# Side-chain choices for a minibinder against 4-carboxymuconolactone decarboxylase

This site on 4-carboxymuconolactone decarboxylase posed a problem of mixed chemistry. Its helices and loops presented many acidic and polar side chains, with aromatic and aliphatic ones scattered among them. A binder for such a surface has to cover nonpolar atoms without stripping water from polar groups and leaving them unpaired.

The target sequence was: MEQTRYQRGFDKLSEIDGEAGHNVINNLASICPDLAKFIIEFPFGDIYSREDLDLKSREIATVSALTAMGNCAPQLAVHIHGALNIGCSPKEVTEVILQMAVYAGFPAAINGMLVAKQVFEERGIITP

The starting design, a helical minibinder of 94 residues, was: GPIERALERVMDGLMRAYRRLKRRGPTRVQYNRFFYEAGDALYKFRLAAAKVIRENGGSDEDYERLFQRVMRALNRLKRLKKRALAELDAELRQ

Backbone model:
């Protein structure tokens, strides 16, 4: 049987964002089930399921964008979890965030780094 | 059904592993790692169960029911984690 956009998106969201992504979907489903459905189907079912860019590269780009935008701490945390799940090292995550000081300034980079620190603590990751 | 029984076995195993960890007097880092890995095991379980549902012609509604069962299990782990960390923090205040 062919997967629906929903099934494909849900499986992709699970592969990338894991528990953190499922918590977002669960929290949104009670207040706006359509938003939860759209997040599953379009970002994950349609965009992240495209093969022309691998998932590690996609998560690096996403962490970069959310760090640089600022004011996205909850979604940045989800995607730092996603980057680690897909195979980024903690060092690769901090390097990506550090680089955003060049393009978005030190406040954005500092805020992003503190989100990464929280995610590492939640996962039991010890960094030097 | 068989999916529900398999989820119960996963949860029973996780609860036994939690009790063994607790007896050793774990650090905050060790609790965080355990609960993260426990949640990951449940998500891997959901992926495997979702594949079975898909292969048997299951619907989006079947996917949603599986998701809700797994979320109830995850919420149990989250509450347990909260209690474990609160107990650890109370011990450290002495």
């Amino acid at each position: 049987m062919e997967q629906t956009r929903y099934q494909r998106g849900f499986d992709k969201l699970s592969e990338i964002d894991g528990e953190a992504g499922h918590n977002v979907i669960n929290n949104l489903a009670s207040i706006c089930p359509d938003l939860a459905k759209f997040i599953i189907e379009f970002p994950f079912g349609d965009i992240y399921s495209r093969e022309d860019l691998d998932l590690k590269s996609r998560e690096i780009a996403t962490v970069s964008a959310l760090t640089a935008m600022g004011n996205c701490a909850p979604q940045l945390a989800v995607h730092i979890h996603g980057a680690l799940n897909i195979g980024c090292s903690p060092k690769e995550v901090t390097e990506v965030i550090l680089q955003m000081a060049v393009y978005a300034g030190f406040p954005a980079a500092i805020n992003g780094m503190l989100v990464a620190k929280q995610v590492f603590e939640e996962r039991g990751i010890i960094t030097p | 059904g068989p999916i529900e029984r398999a989820l119960e076995r996963v949860m029973d195993g996780l609860m036994r592993a939690y009790r063994r960890l607790k007896r050793r007097g774990p650090t905050r880092v060790q609790y965080n790692r355990f609960f993260y890995e426990a949640g990951d095991a449940l998500y891997k379980f959901r992926l495997a169960a979702a594949k079975v549902i898909r292969e048997n012609g299951g619907s989006d509604e079947d996917y949603e029911r599986l998701f809700q069962r797994v979320m109830r299990a995850l919420n149990r782990l989250k509450r347990l984690k909260k209690r474990a960390l609160a107990e650890l923090d109370a011990e450290l205040r002495q």

Every effect reported here, like every structure, was computed rather than measured. The starting design met the target through its second and third helices. Each mutant was made from the incumbent, meaning the best design at that point, and was compared with it.

## 1. p.Asp60Tyr

The p.Asp60Tyr mutant ranked worse than the starting design. On binder helix 3, Asp60 had hydrogen-bonded to target Thr4 and rested against Thr4 and Tyr6. The mutant could not be placed reliably on the target, so its contacts were unknown. A bulky ring may have been a poor substitute for a short hydrogen-bond acceptor.

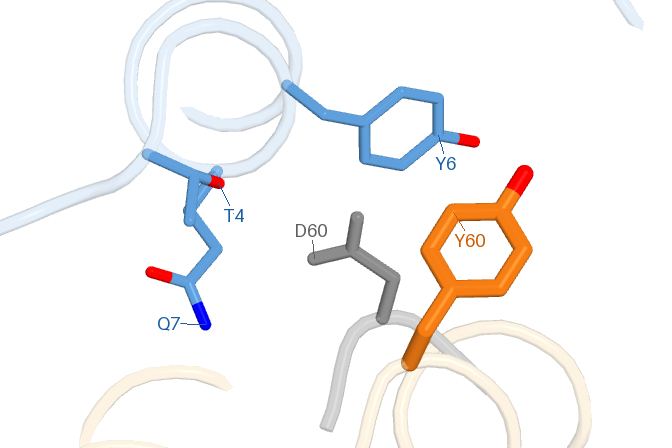
The p.Asp60Tyr substitution, with the old side chain in gray, the new one in orange, and target Thr4, Tyr6 and Gln7 in blue. The close-ups each come from a single predicted structure, whose polar contacts are dashed; some don't hold up in repeat predictions, and the text doesn't count them.

## 2. p.Asn32Arg

Predicted affinity decreased with p.Asn32Arg. Asn32, on binder helix 2, had hydrogen-bonded to the backbone of target Glu121 and lain against Glu121 and Glu122. Arginine might seem a natural partner for those glutamates, but the prediction gave no trustworthy arrangement of the complex, leaving the cause of the decrease unclear.

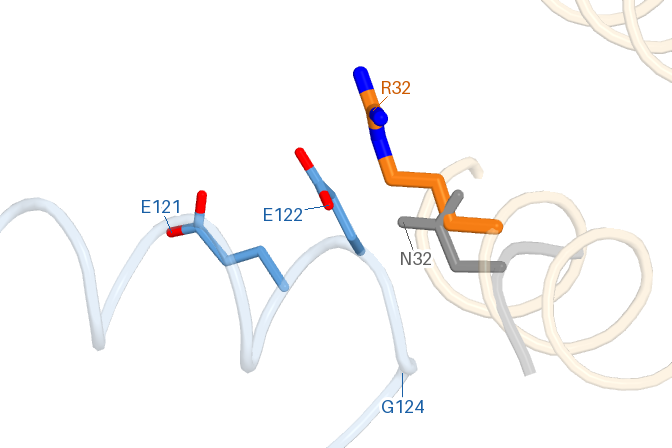
The p.Asn32Arg substitution beside target Glu121, Glu122 and Gly124.

## 3. p.Val29Gln

With p.Val29Gln, the ranking was essentially unchanged. Val29 on binder helix 2 had touched Gly124 and Ile126 in a target loop. Glutamine kept these contacts and added a hydrogen bond to the Gly124 backbone, which perhaps only repaid the cost of taking the amide out of water. Valine was retained.

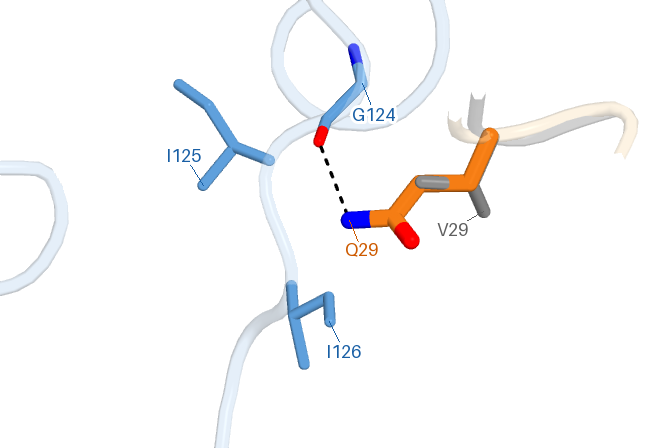
The p.Val29Gln substitution with target Gly124, Ile125 and Ile126.

## 4. p.Tyr36Arg

The calculation disfavored p.Tyr36Arg. Tyr36 on binder helix 2 had formed hydrogen bonds with target Asn85 and Arg123 while leaning on Arg123. No dependable binding geometry emerged for the mutant. Plausibly, it suffered from losing the ring and bringing a positive charge near the target's arginine. The starting design remained the incumbent.

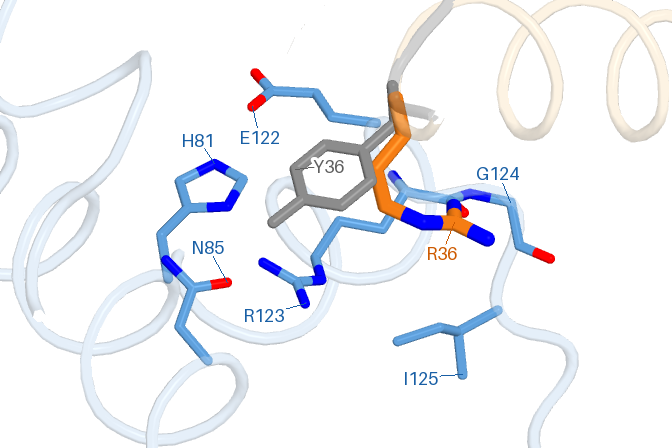
The p.Tyr36Arg mutant laid onto the earlier design's pose, near target His81, Asn85, Glu122 and Arg123.

## 5. p.Arg54His

The p.Arg54His mutant came out far ahead in the prediction and became the incumbent. Arg54 on binder helix 2 had contacted target Gln3 and formed a salt bridge with Asp11. Histidine gave up the bridge, kept Gln3, and settled against target Met1, hydrogen-bonding to its backbone.

Elsewhere, new hydrogen bonds joined binder Arg46 to target His22 and binder Lys78 to target Asn23. The gain may therefore have reflected a wider adjustment of this particular interface more than the histidine's own contacts.

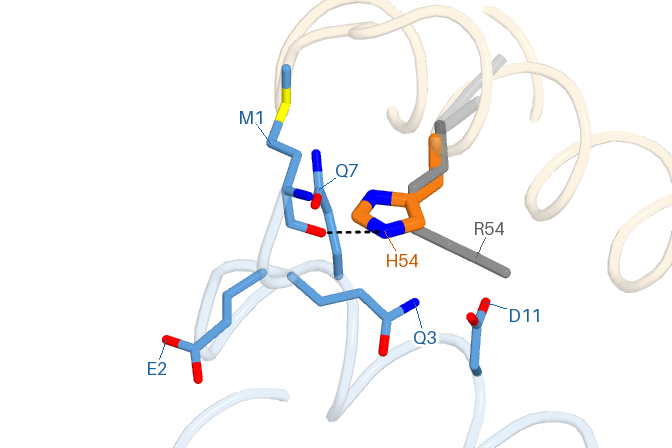
The p.Arg54His substitution among target Met1, Gln3, Gln7 and Asp11.

## 6. p.Phe67Ala

Predicted affinity decreased sharply with p.Phe67Ala. From binder helix 3, Phe67 had spanned target Phe10, His22, Ile25 and Asn26, whereas alanine reached only Phe10. Binder Arg46 also lost a hydrogen bond to the backbone of target Phe10. Cutting the side chain back to a methyl group probably left a largely nonpolar patch uncovered, and the substitution was dropped.

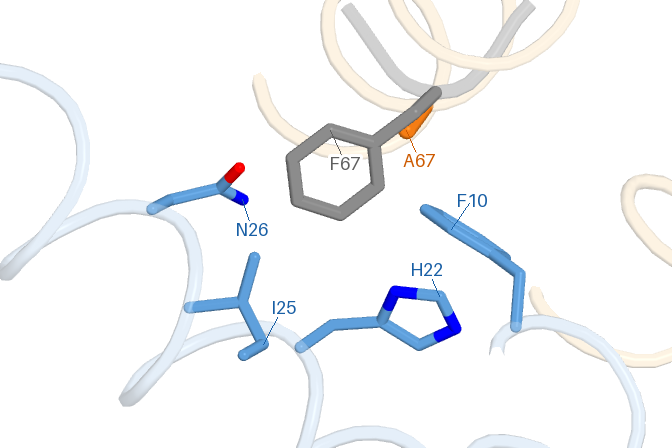
The p.Phe67Ala substitution facing target Phe10, His22, Ile25 and Asn26.

## 7. p.Arg46Phe

The calculation favored p.Arg46Phe, which joined His54 in the incumbent. Arg46 on binder helix 2 had lain against target Phe10 and His22, made a salt bridge with Asp11, and hydrogen-bonded to Ser14, His22 and the Phe10 backbone. Phenylalanine simply packed against Phe10, Ser14 and His22, while binder Glu64 gained contact with target Tyr6.

The design thus improved despite giving up polar bonds. A likely reading is that a rigid ring suited the aromatic neighbors and cost less to bury than a flexible, charged chain.

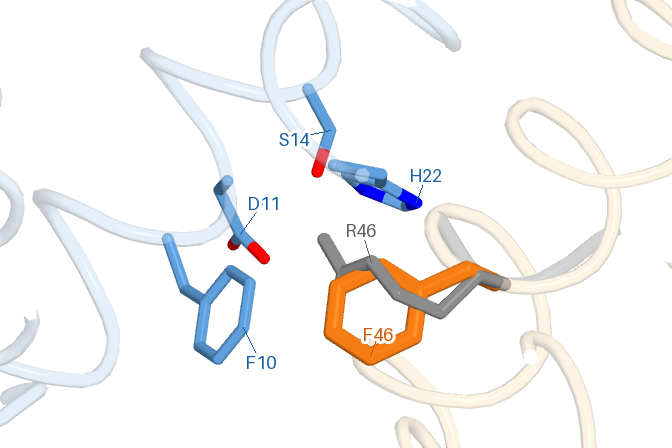
The p.Arg46Phe substitution with target Phe10, Asp11, Ser14 and His22.

## 8. p.Tyr43Val + p.Ser59Asp

The double mutant p.Tyr43Val + p.Ser59Asp ranked far better, and both substitutions were carried forward. On binder helix 2, Tyr43 had contacted target Ser14 and Gly18, and valine touched Glu19 as well. Binder loop residue 59 only grazed target Gln7, whether serine or aspartate. Binder Tyr63 gained packing against target Tyr6 as binder Glu64 lost it, and binder His54 no longer lay against target Met1.

A compact side chain may have fitted more closely against the target helix at Gly18, which has no side chain. Because the substitutions arrived together, however, neither could be given the credit.

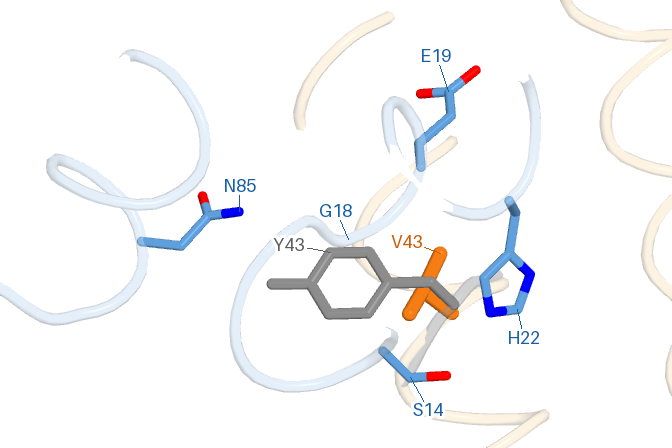
The p.Tyr43Val substitution near target Ser14, Gly18, Glu19 and His22.

## 9. p.His54Arg

The reversion p.His54Arg came out about level with the incumbent, so histidine stayed. Binder His54 had hydrogen-bonded to target Gln7 and the Met1 backbone. Arginine exchanged those bonds for the salt bridge to Asp11 and still touched Gln3, while binder Tyr63 gained packing on target Asp11. Histidine's large advantage in mutant 5 apparently depended on the surrounding binder sequence, which had since changed.

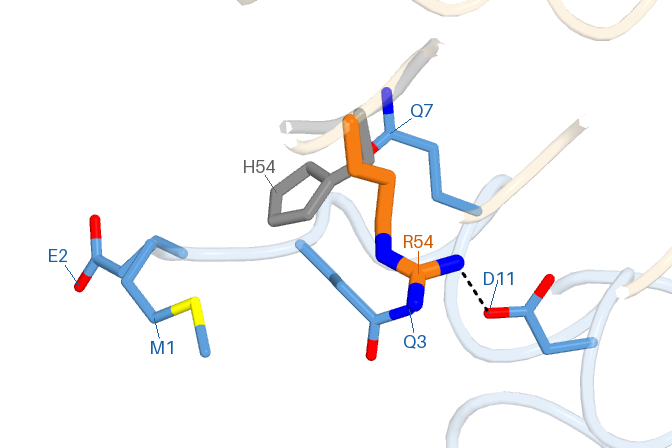
The p.His54Arg substitution among target Met1, Gln3, Gln7 and Asp11.

## 10. p.Phe46Ser

The p.Phe46Ser mutant came out behind in the prediction. Serine scarcely reached target Phe10, Ser14 and His22, which the binder's ring had covered. Hydrogen bonds from binder Tyr63 to target Asp11 and from binder Glu64 to target Tyr6 also disappeared, and new packing by binder Ala50, Glu64 and Leu74 did not compensate. Together with mutant 7, this suggested that the ring itself was useful, beyond merely replacing a charge.

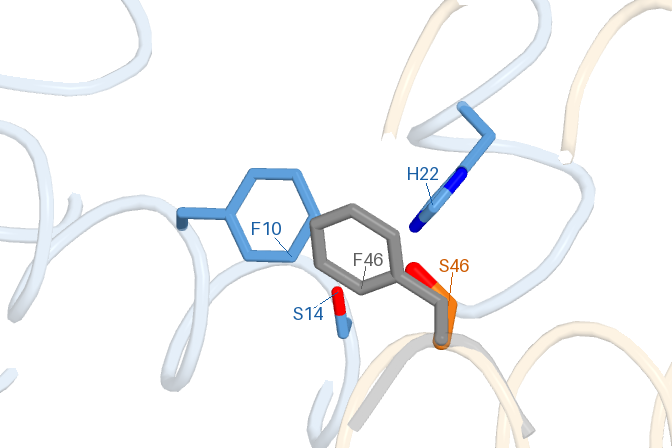
The p.Phe46Ser substitution facing target Phe10, Ser14 and His22.

## 11. p.Ala50Thr

Predicted affinity hardly moved with p.Ala50Thr, and alanine was kept. Ala50 on binder helix 2 had only brushed target Asp11. Threonine hydrogen-bonded to that carboxylate, but binder Tyr63 lost its own bond to it, amid other shifts in packing. In effect, Asp11 seemed to have traded one hydroxyl partner for another.

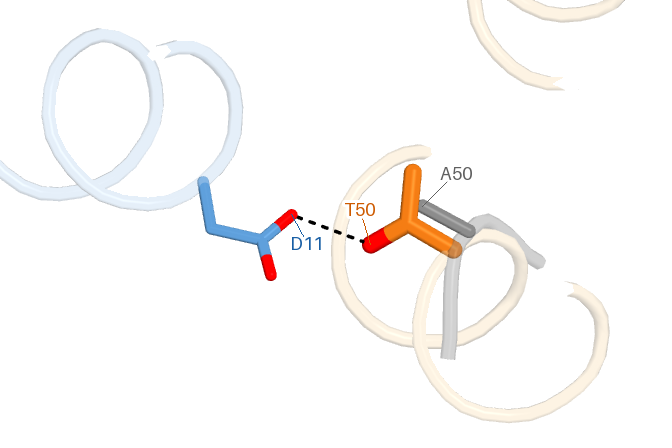
The p.Ala50Thr substitution next to target Asp11.

## 12. p.Asn32Arg

Made on the current incumbent, p.Asn32Arg ranked about the same and was not adopted. The binder's arginine preserved contact with target Glu122, lost asparagine's hydrogen bond to the Glu121 backbone, and formed no salt bridge. The same substitution had set back the starting design, so the rest of the interface may by now have been better able to absorb it.

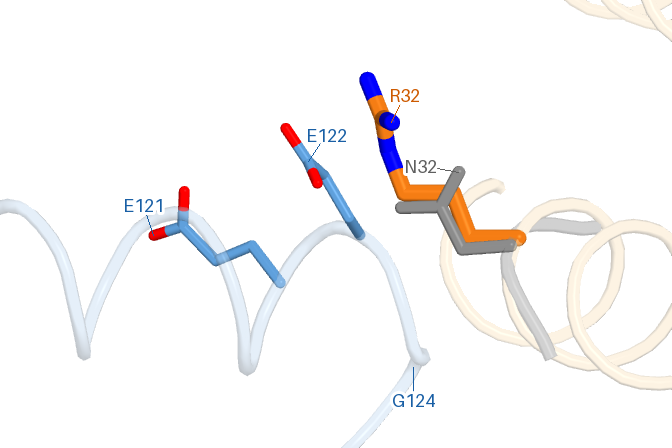
The p.Asn32Arg substitution with target Glu121, Glu122 and Gly124.

## 13. p.Asp60Leu

The p.Asp60Leu mutant was disfavored by the calculation. Leucine still touched target Tyr6 but lost both the hydrogen bond and the packing with Thr4. The backbone of binder Gly58 also let go of target Gln7, and binder Tyr63 came away from target Tyr6, although binder His54 regained contact with target Met1. Since tyrosine had also fared poorly here, the position appeared to prefer a small polar partner for Thr4.

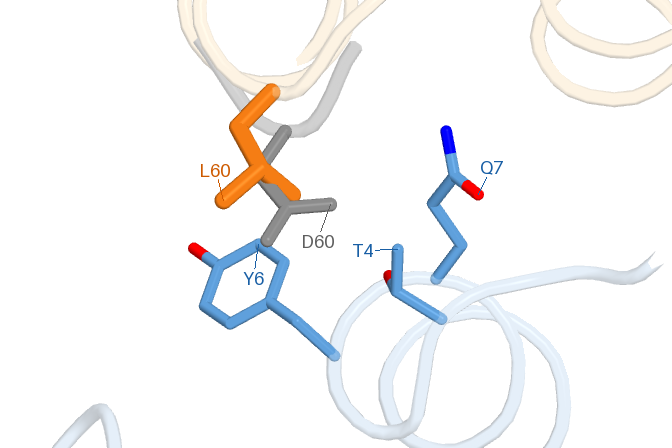
The p.Asp60Leu substitution beside target Thr4, Tyr6 and Gln7.

## 14. p.Glu64Asn

The calculation was indifferent to p.Glu64Asn, and the incumbent stood. Glu64 on binder helix 3 had hydrogen-bonded to target Tyr6. Asparagine maintained that bond and also packed against the tyrosine, while binder Tyr63 ceased to do so. A neutral amide apparently served as well as a carboxylate here.

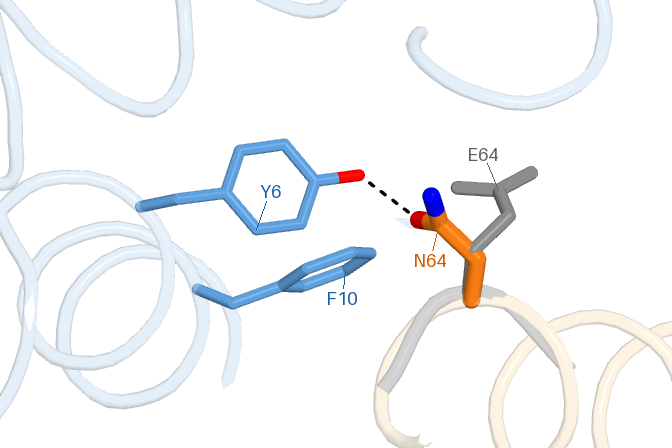
The p.Glu64Asn substitution near target Tyr6 and Phe10.

## 15. p.Val43Ile

The p.Val43Ile mutant roughly tied with the incumbent, which kept its valine. Isoleucine retained the binder's contacts with target Ser14, Gly18 and Glu19 and extended them to His22. Both residues are nonpolar and beta-branched, and the site seemed to have room for the extra carbon without rewarding it.

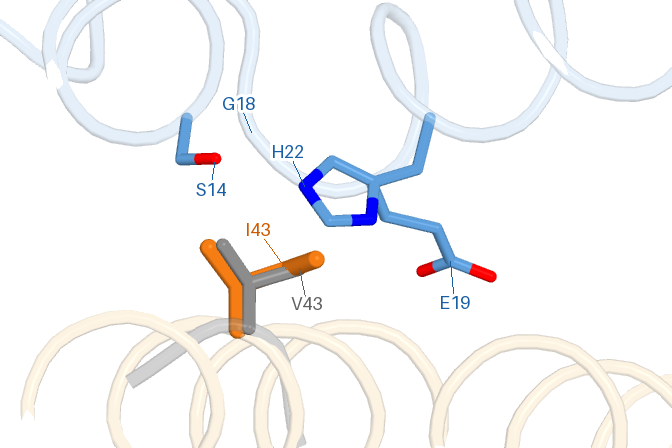
The p.Val43Ile substitution against target Ser14, Gly18, Glu19 and His22.

## 16. p.Asp59Ala

After p.Asp59Ala, predicted affinity was much as before, and aspartate stayed. Either residue in this binder loop made only glancing contact with target Gln7. Among other shifts, binder Asp60 gained a hydrogen bond to target Gln7 and binder Tyr63 lost its bond to target Asp11. That aspartate was dispensable pointed toward Val43 as the source of the gain in mutant 8, though valine was never tested alongside the original serine.

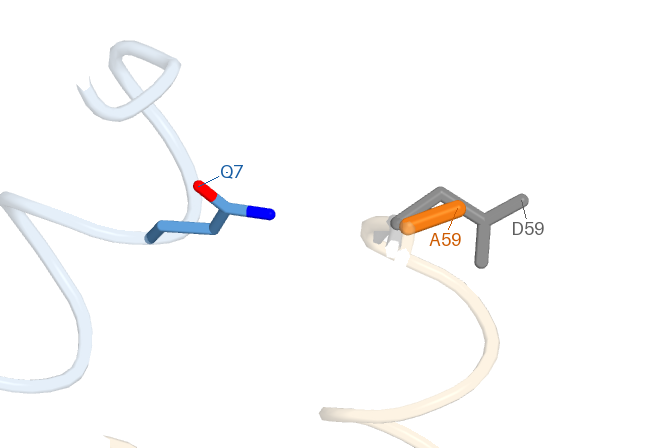
The p.Asp59Ala substitution near target Gln7.

## 17. p.Lys81Arg

The p.Lys81Arg mutant came out neither ahead nor behind and was not carried forward. Lys81 on binder helix 3 had been almost out of reach of target Glu122, whereas arginine hydrogen-bonded to that residue's backbone. As at binder position 29, an added bond near the target's C-terminal end brought no evident benefit, possibly because water competes well for such groups.

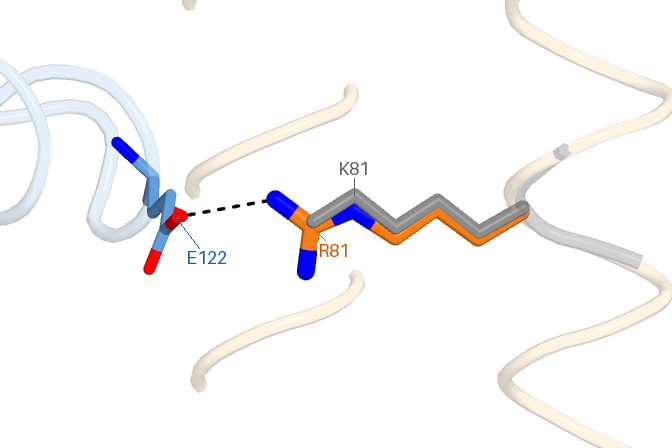
The p.Lys81Arg substitution beside target Glu122.

## 18. p.Phe67Ile

With p.Phe67Ile, the design ranked worse. Like alanine before it, isoleucine touched target Phe10 but missed His22, Ile25 and Asn26. Binder Phe46 also lost contact with target His22, and hydrogen bonds from binder His54 to target Met1 and from binder Gly58 to target Gln7 were lost, despite new contacts elsewhere. Hydrophobicity alone seemed insufficient, and the patch probably called for the reach and flat face of a ring.

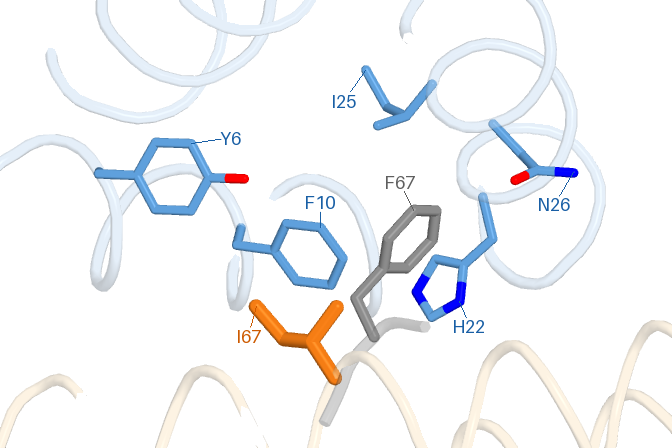
The p.Phe67Ile substitution with target Tyr6, Phe10, His22, Ile25 and Asn26.

## The resulting design and what the target wanted

The best design was mutant 8, which carried p.Tyr43Val + p.Arg46Phe + p.Arg54His + p.Ser59Asp and ranked far better than the start, with a confidently predicted interface.

Its sequence was: GPIERALERVMDGLMRAYRRLKRRGPTRVQYNRFFYEAGDALVKFFLAAAKVIHENGGDDEDYERLFQRVMRALNRLKRLKKRALAELDAELRQ

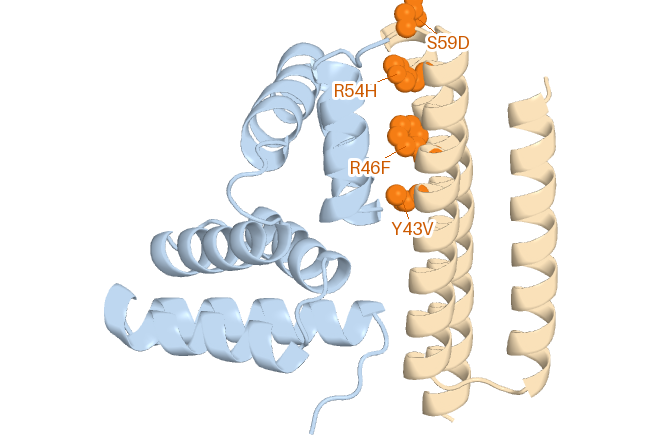
The whole final complex, with the target in pale blue, the binder in pale orange, and side chains that differ from the start as orange spheres.

The predictions favored aromatic rings at binder positions 46 and 67, both lying against target Phe10 and His22, with Phe67 extending to Ile25 and Asn26. At binder position 43, opposite target Gly18, the best-ranked designs had a compact nonpolar residue, either valine or isoleucine.

Around that center, the predictions favored particular polar partners: binder Asp60 for target Thr4, and binder Tyr36 for target Asn85 and Arg123, although Tyr36 was compared only with arginine. Binder positions 29, 50, 59, 64 and 81 tolerated the alternatives tried, while the preferences for Asn32 and His54 showed only in the starting background.

By these predictions, the changes to avoid were replacing either phenylalanine with a smaller residue, putting a bulky, largely nonpolar side chain at position 60, and placing arginine at position 36 or 46. An extra hydrogen bond or salt bridge did not reliably raise predicted affinity. The calculation favored covering the target's aromatic patch with rings while preserving the polar contacts on either side.